# Side-chain replacements in an antibody Fv against Fe2+ transport system protein A

The target is Fe2+ transport system protein A from Bacillota: MKDKYISLNNLPIGKKARVKLLTSEGTTRRRMLDLGLISDTVIEALQKSPSGDPVAYYIRGAVIALRSEEAAKILVEAL

The starting Fv, numbered sequentially along each chain: VH: QVQLVQSGAEVKKPGASVKVSCKAFGYTFTDYVMHWVRQAPGQGLEWVGWIIPEYGLTNYAQKFQGRVTMTRDTSISTAYMELSRLRSDDTAVYYCARQDFVTGSLDIWGQGTMVTVSS VL: DIQMTQSPSSVSASVGDRVTIACRASESIEDNLNWYQQRPGKAPQLLIYAASSLQSGVPSRFSGSGSGTDFTLTINSLQPEDFATYYCQQSLELPLTFGGGTKLEIK

Backbone model:
């Protein structure tokens, strides 16, 4: 059975997804919620850095760079 | 207090290049994405691209791919946009604009740099 | 790309009037809509973000409404400093796209 949700860091460049769950805790979780990473927010993976990390995402009208460790804490449903 | 100050007007011939600077004051330059937007005389606004100053990561609108390069110097809090192989329809005011991380909107704009391309 | 259409292209009004400006997106952008004011010879300035949220320092006579594809900017009790061109801009996806502008002239 194909898993419906993936970690954001596994979303291919050029693809969109909806936020389903944050697995971060404490101050990191609060920061992500402040960035608008709430349920059903649409995210697009825009571009990798030349080194492969961080990756730029488009979130609620904002371009935001997330490192793989950070993006791994965001579960999404690919669109 | 918070402001973006751009370089002065430029007059160029077709086929030349232009490099516009945008210096940030009153905030931490590397904390905010910078966008570039242009406006041809009497026309609306057109998005050119963005740069993430902390990492130098860039993204350009398709029509500018291969002709635009966005860079920055974090030691002087300055972003740059270079446009090459200029043609007359590149004549415009070029703005830098800061992206607000909370809202995603372009909350602070430079005063604009007029680039005139004429033979 | 998401196309933004503004109407009217221009409007004349008197100080104290209520003015509304419309903006339509070619597909649903939810509330991902910003409004900017551009005075003659100046850079744009942010007025409204997220369709209806007033930017800090913007007078309360400005308000925004709408979601999906249809949005309005309203100026209550028009002041002399409000003559300018107004632009809507969608932020749902890149490339960012702007409406064609609405020029507001004060009689």
């Amino acid at each position: 059975m194909k898993d419906k949700y993936i970690s954001l860091n596994n979303l291919p460049i050029g693809k969109k997804a909806r936020v389903k769950l944050l697995t971060s805790e404490g101050t990191t979780r609060r920061r992500m919620l402040d960035l608008g990473l709430i349920s059903d927010t649409v995210i697009e993976a825009l571009q990798k850095s030349p080194s492969g990390d961080p990756v730029a995402y488009y979130i609620r009208g904002a371009v935001i760079a997330l490192r793989s460790e950070e993006a791994a804490k965001i579960l999404v449903e690919a669109l | 207090q918070v402001q973006l100050v751009q370089s002065g007007a430029e007059v160029k011939k077709p086929g030349a290049s232009v490099k516009v600077s945008c210096k940030a004051f009153g905030y931490t330059f590397t904390d905010y994405v910078m966008h570039w937007v242009r406006q041809a005389p009497g026309q609306g606004l057109e998005w050119v691209g963005w740069i993430i100053p902390e990492y130098g990561l860039t993204n350009y609108a398709q029509k500018f791919q291969g002709r635009v390069t966005m860079t920055r110097d974090t030691s002087i809090s300055t972003a740059y946009m270079e446009l090459s192989r200029l043609r007359s329809d590149d004549t415009a005011v070029y703005y830098c604009a800061r992206q607000d991380f909370v809202t995603g909107s372009l909350d602070i704009w430079g005063q604009g740099t007029m680039v005139t391309v004429s033979s | 790309d998401i196309q933004m259409t503004q109407s009217p292209s221009s409007v004349s009004a008197s100080v104290g009037d209520r003015v509304t400006i419309a903006c339509r997106a070619s597909e649903s952008i939810e509330d991902n809509l910003n409004w900017y004011q551009q005075r003659p010879g100046k850079a744009p300035q942010l007025l409204i973000y997220a369709a209806s949220s007033l930017q800090s320092g913007v007078p309360s006579r400005f308000s925004g409404s709408g979601s999906g594809t249809d949005f309005t900017l309203t100026i209550n009790s028009l002041q002399p400093e409000d003559f300018a061109t107004y632009y809507c801009q969608q932020s749902l996806e890149l490339p960012l796209t702007f409406g064609g502008g609405t020029k507001l002239e004060i009689k």

Every structure and every verdict on binding here comes from a prediction, not a measurement.

## Light L to K at position 94

Replacing L with K at light position 94, in CDR-L3, reduces predicted binding. L94 rests against target L46 and Y58, whereas the lysine variant cannot be placed reliably. A charge is probably unwelcome on this hydrophobic patch.

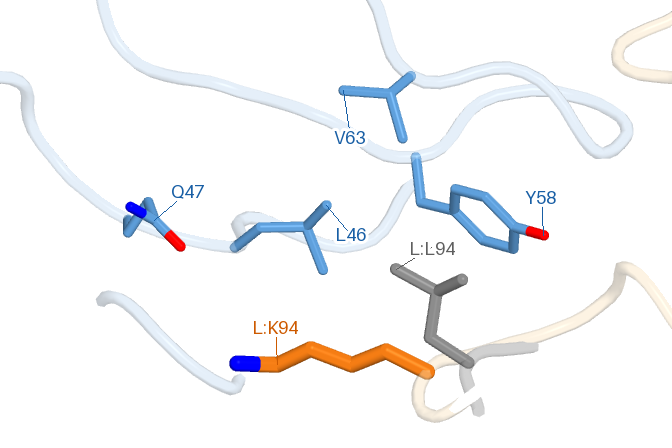
Light L to K at position 94 beside target L46, Q47, Y58 and V63, with the old side chain gray, the new one orange and target residues blue. These views use one predicted model apiece and draw its polar contacts as dashes; only those that persist from model to model count as bonds in the text.

## Light L to Y at position 94

With L to Y at light position 94, predicted binding is reduced. No dependable binding geometry emerges. Tyrosine offers plenty of nonpolar surface, but its ring may fit poorly where leucine meets target L46 and Y58.

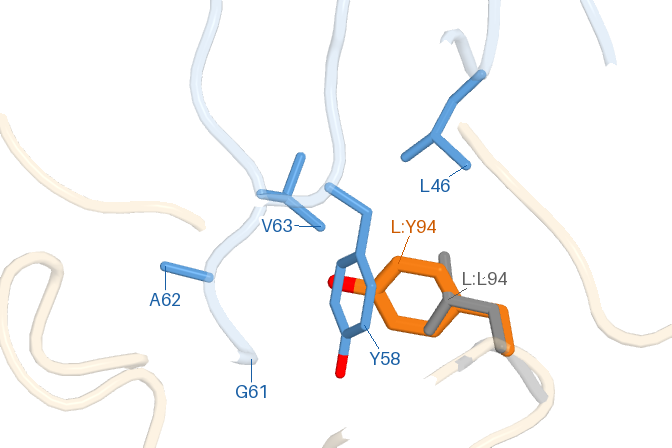
Light L to Y at position 94, overlaid on the incumbent's pose, with target L46, Y58 and V63.

## Heavy G to V at position 104

G to V at heavy position 104, in CDR-H3, reduces predicted binding. Glycine only grazes target G61 and A62, and the variant's placement is uncertain. A branched side chain may crowd this spot or restrict the antibody loop's backbone.

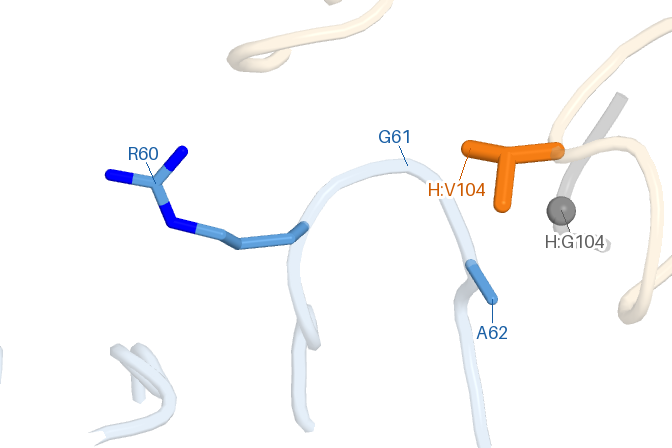
Heavy G to V at position 104, near target R60, G61 and A62.

## Heavy Q to S at position 99

For Q to S at heavy position 99, in CDR-H3, predicted binding is reduced. Q99 lies against target A62 and V63 and hydrogen-bonds to the V63 backbone. The new contacts are unresolved, but serine is probably too short to do the same.

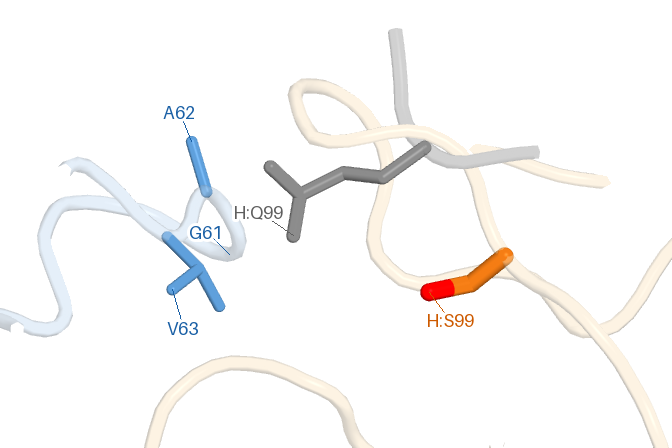
Heavy Q to S at position 99, with target G61, A62 and V63.

## Heavy Y to H at position 55

Changing Y to H at heavy position 55, in CDR-H2, reduces predicted binding. Tyrosine covers target P54 and A65, while the histidine variant has no trustworthy pose. A smaller, more polar ring plausibly suits these nonpolar residues less well.

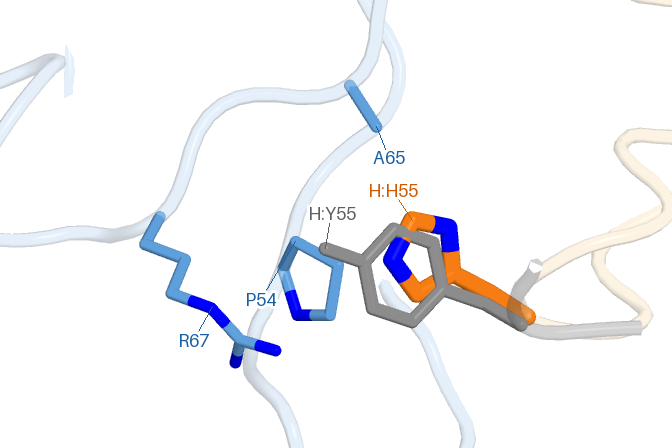
Heavy Y to H at position 55, with target P54, A65 and R67.

## Light S to L at position 91

S to L at light position 91, in CDR-L3, improves predicted binding. The residue keeps its backbone hydrogen bond to target Y58, and leucine adds packing against target G61. Glycine leaves its backbone exposed, and covering that surface likely explains the gain. This variant becomes the incumbent.

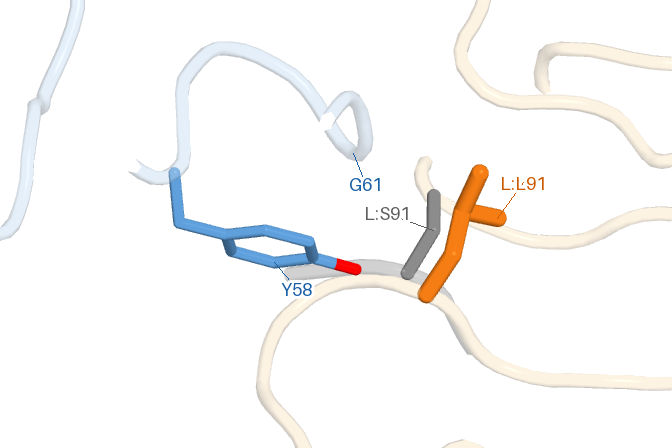
Light S to L at position 91, with target Y58 and G61.

## Heavy V to I at position 33

After V to I at heavy position 33, in CDR-H1, predicted binding is sharply reduced. V33 sits against target V63, and the isoleucine variant cannot be positioned with confidence. Such a cost for one extra carbon suggests an already snug fit.

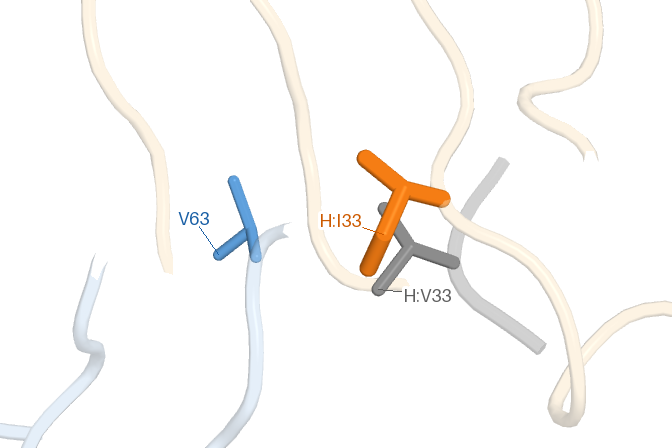
Heavy V to I at position 33, beside target V63.

## Heavy L to Y at position 57 and V to R at position 102

This variant pairs heavy L to Y at position 57 with heavy V to R at position 102, and predicted binding is greatly reduced. In the incumbent, L57 of CDR-H2 nestles against target Q47, K48, S49 and A56, while V102 of CDR-H3 brushes target D34. The new arrangement is uncertain, and either replacement could be responsible.

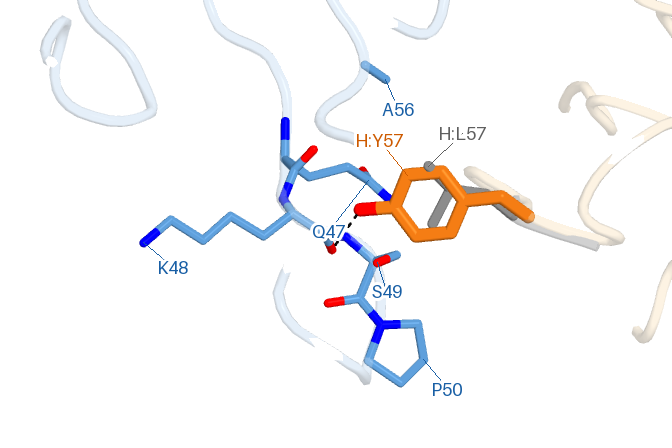
Heavy L to Y at position 57, with target Q47, K48, S49, P50 and A56.

## Heavy Q to M at position 99 and light L to I at position 92

Together, heavy Q to M at position 99 and light L to I at position 92 strongly reduce predicted binding. No reliable complex results. Methionine cannot donate glutamine's hydrogen bond to target V63, which offers one explanation. Light L92, in CDR-L3, only skims target Y58, but its replacement may also contribute.

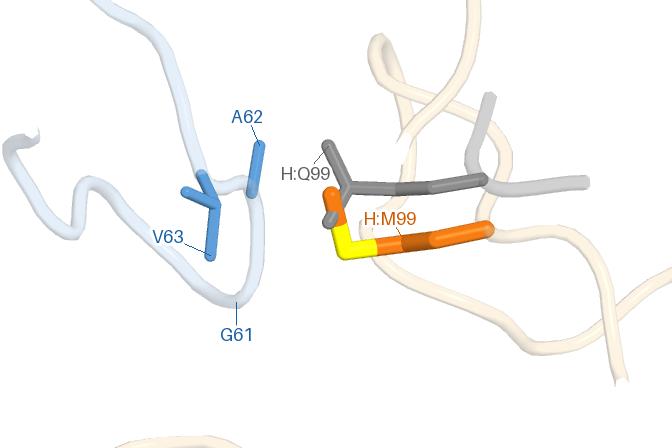
Heavy Q to M at position 99, with target G61, A62 and V63.

## Heavy G to L at position 104

With G to L at heavy position 104, predicted binding is greatly reduced. Like valine, leucine leaves the pose in doubt. Both results suggest that the loop needs glycine's small size or flexibility as it passes target G61 and A62.

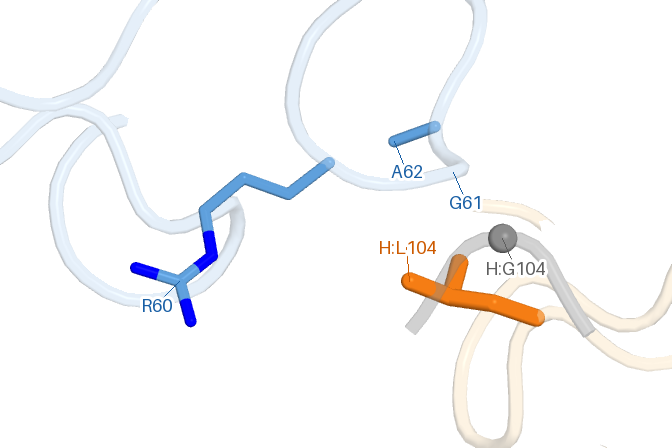
Heavy G to L at position 104, near target R60, G61 and A62.

## Heavy Q to E at position 99 and light L to V at position 91

Combining heavy Q to E at position 99 with light L to V at position 91 sharply reduces predicted binding. The new contacts cannot be established. Glutamate trades a hydrogen-bond donor for a charge near target V63, and valine may fall short of target G61, but these effects cannot be separated.

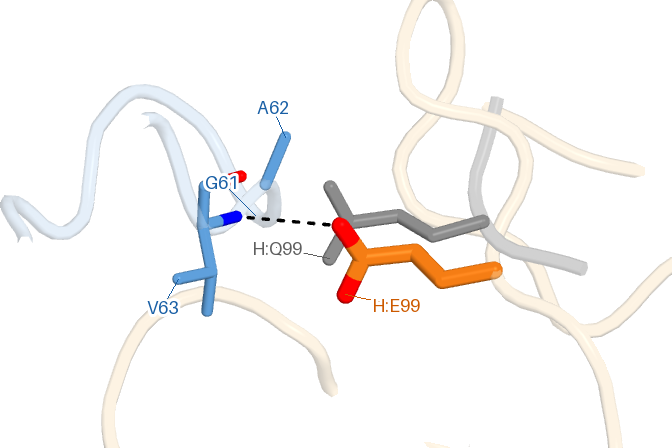
Heavy Q to E at position 99, with target G61, A62 and V63.

## Heavy G to D at position 56 and L to I at position 57

In heavy CDR-H2, G to D at position 56 and L to I at position 57 greatly improve predicted binding. G56 has no consistent partner, whereas D56 lightly touches target P50. I57 retains leucine's packing against target Q47, K48, S49 and A56 and also reaches target P54. Meanwhile, target Q47 loses its hydrogen bonds to heavy N59 and the heavy T58 backbone.

A closer fit of the loop may outweigh those lost bonds, although neither replacement can be credited alone. Both pass into the new incumbent.

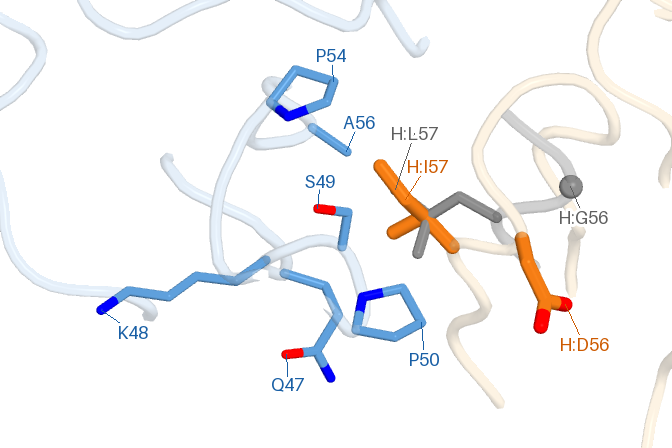
Heavy G to D at position 56 and L to I at position 57, with target Q47, K48, S49, P50, P54 and A56.

## Heavy N to D at position 59 and light L to T at position 94

When heavy N to D at position 59 accompanies light L to T at position 94, predicted binding is strongly reduced. Heavy position 59, in CDR-H2, merely shifts a glancing contact from target L46 to Q47. Light T94 loses leucine's hold on target L46 and Y58. That loss is a plausible cause, though the added charge may matter too.

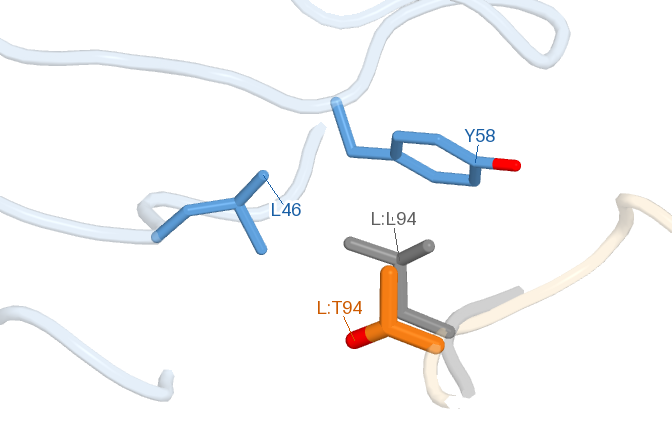
Light L to T at position 94, with target L46 and Y58.

## Light L to W at position 91

L to W at light position 91 greatly reduces predicted binding. Leucine packs against target G61 and bonds through its backbone to target Y58, while the tryptophan variant finds no convincing placement. The space that accepts leucine is probably too small for an indole ring.

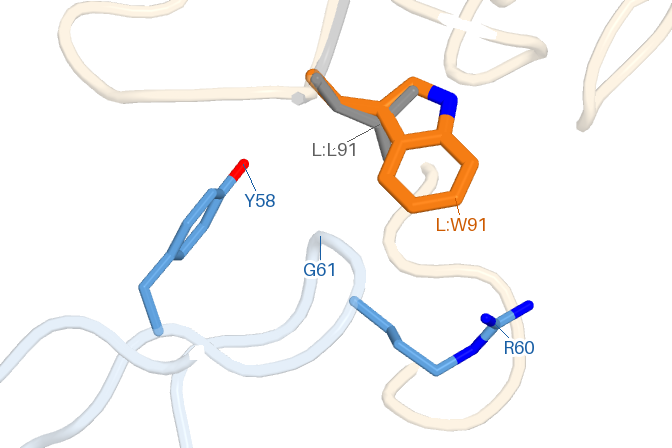
Light L to W at position 91, with target Y58, R60 and G61.

## Heavy Y to A at position 55

For Y to A at heavy position 55, predicted binding is sharply reduced. The pose is unreliable, but a methyl group can hardly cover target P54 and A65 as tyrosine does. Taken with histidine, this suggests a need for a broad aromatic face.

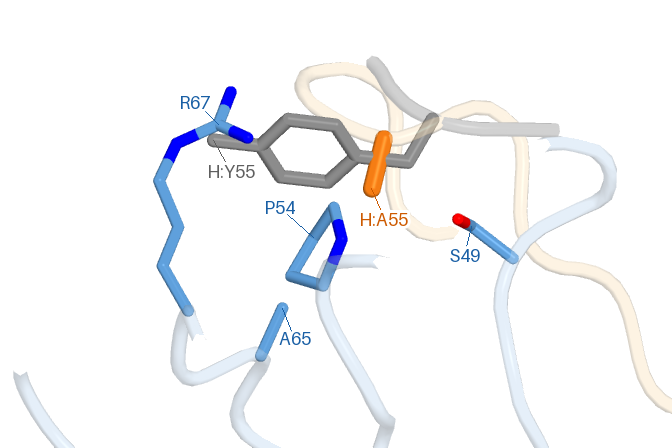
Heavy Y to A at position 55, with target S49, P54, A65 and R67.

## Heavy F to P at position 101

With F to P at heavy position 101, in CDR-H3, predicted binding is improved. Both residues make only faint contact with target A62 and I64, and proline also grazes target L35. These contacts hardly explain the gain; proline may instead steady the loop's shape. The incumbent now carries P101.

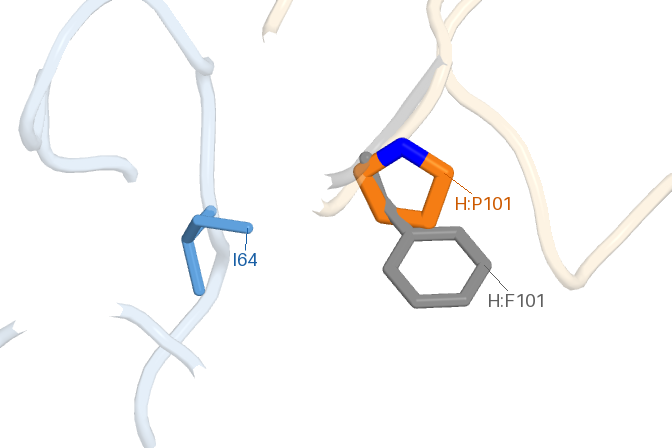
Heavy F to P at position 101, near target I64.

## Heavy Y to M at position 55 and light L to N at position 92

Heavy Y to M at position 55 with light L to N at position 92 leaves predicted binding greatly reduced. M55 still lies against target P54 and A65, and N92 still brushes target Y58. Elsewhere, heavy W50 loses its packing against target A56, as does heavy I57 against target K48 and A56.

The heavy T58 backbone regains its hydrogen bond to target Q47, and light D31 forms a salt bridge with target R60. These polar gains apparently fail to offset the lost packing, whichever replacement causes the shift.

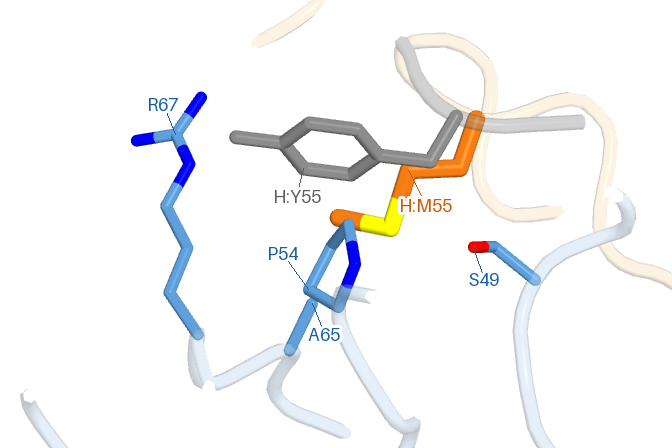
Heavy Y to M at position 55, with target S49, P54, A65 and R67.

## The final design and what the target wants

The best design overall carries light L91 and heavy D56, I57 and P101, and its predicted binding is greatly improved over the start: VH: QVQLVQSGAEVKKPGASVKVSCKAFGYTFTDYVMHWVRQAPGQGLEWVGWIIPEYDITNYAQKFQGRVTMTRDTSISTAYMELSRLRSDDTAVYYCARQDPVTGSLDIWGQGTMVTVSS VL: DIQMTQSPSSVSASVGDRVTIACRASESIEDNLNWYQQRPGKAPQLLIYAASSLQSGVPSRFSGSGSGTDFTLTINSLQPEDFATYYCQQLLELPLTFGGGTKLEIK

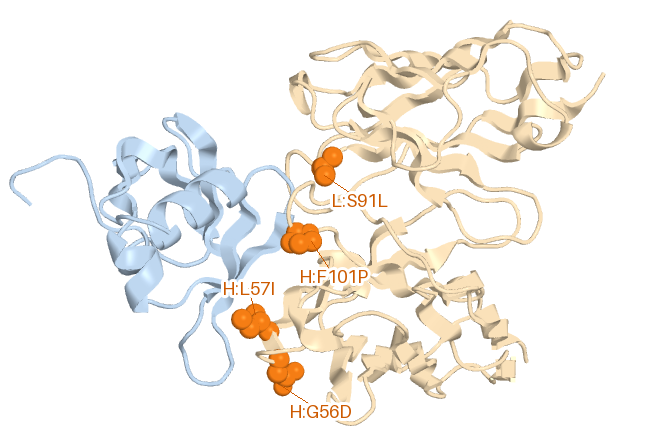
The final complex, with the target pale blue, the binder pale orange and side chains that differ from the start as orange spheres.

The predictions favor closely fitted nonpolar side chains over the target's strands and adjoining loops. Heavy V33, W50 and I52 gather around target V63, with W50 also meeting target L46 and A56. Heavy Y55 supplies an aromatic face for target P54 and A65, and branched heavy I57, favored together with D56, spans target Q47 to S49, P54 and A56. Leucine suits both light position 91, against target G61, and light position 94, against target L46 and Y58.

The modelled polar anchors are the heavy Q99 amide at the target V63 backbone, the light L91 backbone at target Y58, and a salt bridge from light E93 to target K16. In heavy CDR-H3, the predictions prefer proline at 101 and glycine at 104. They disfavor extra bulk at heavy 33 and 104, smaller side chains at heavy 55 and 99, tryptophan at light 91, and lysine or tyrosine at light 94. They also suggest caution about giving up close packing to gain polar contacts.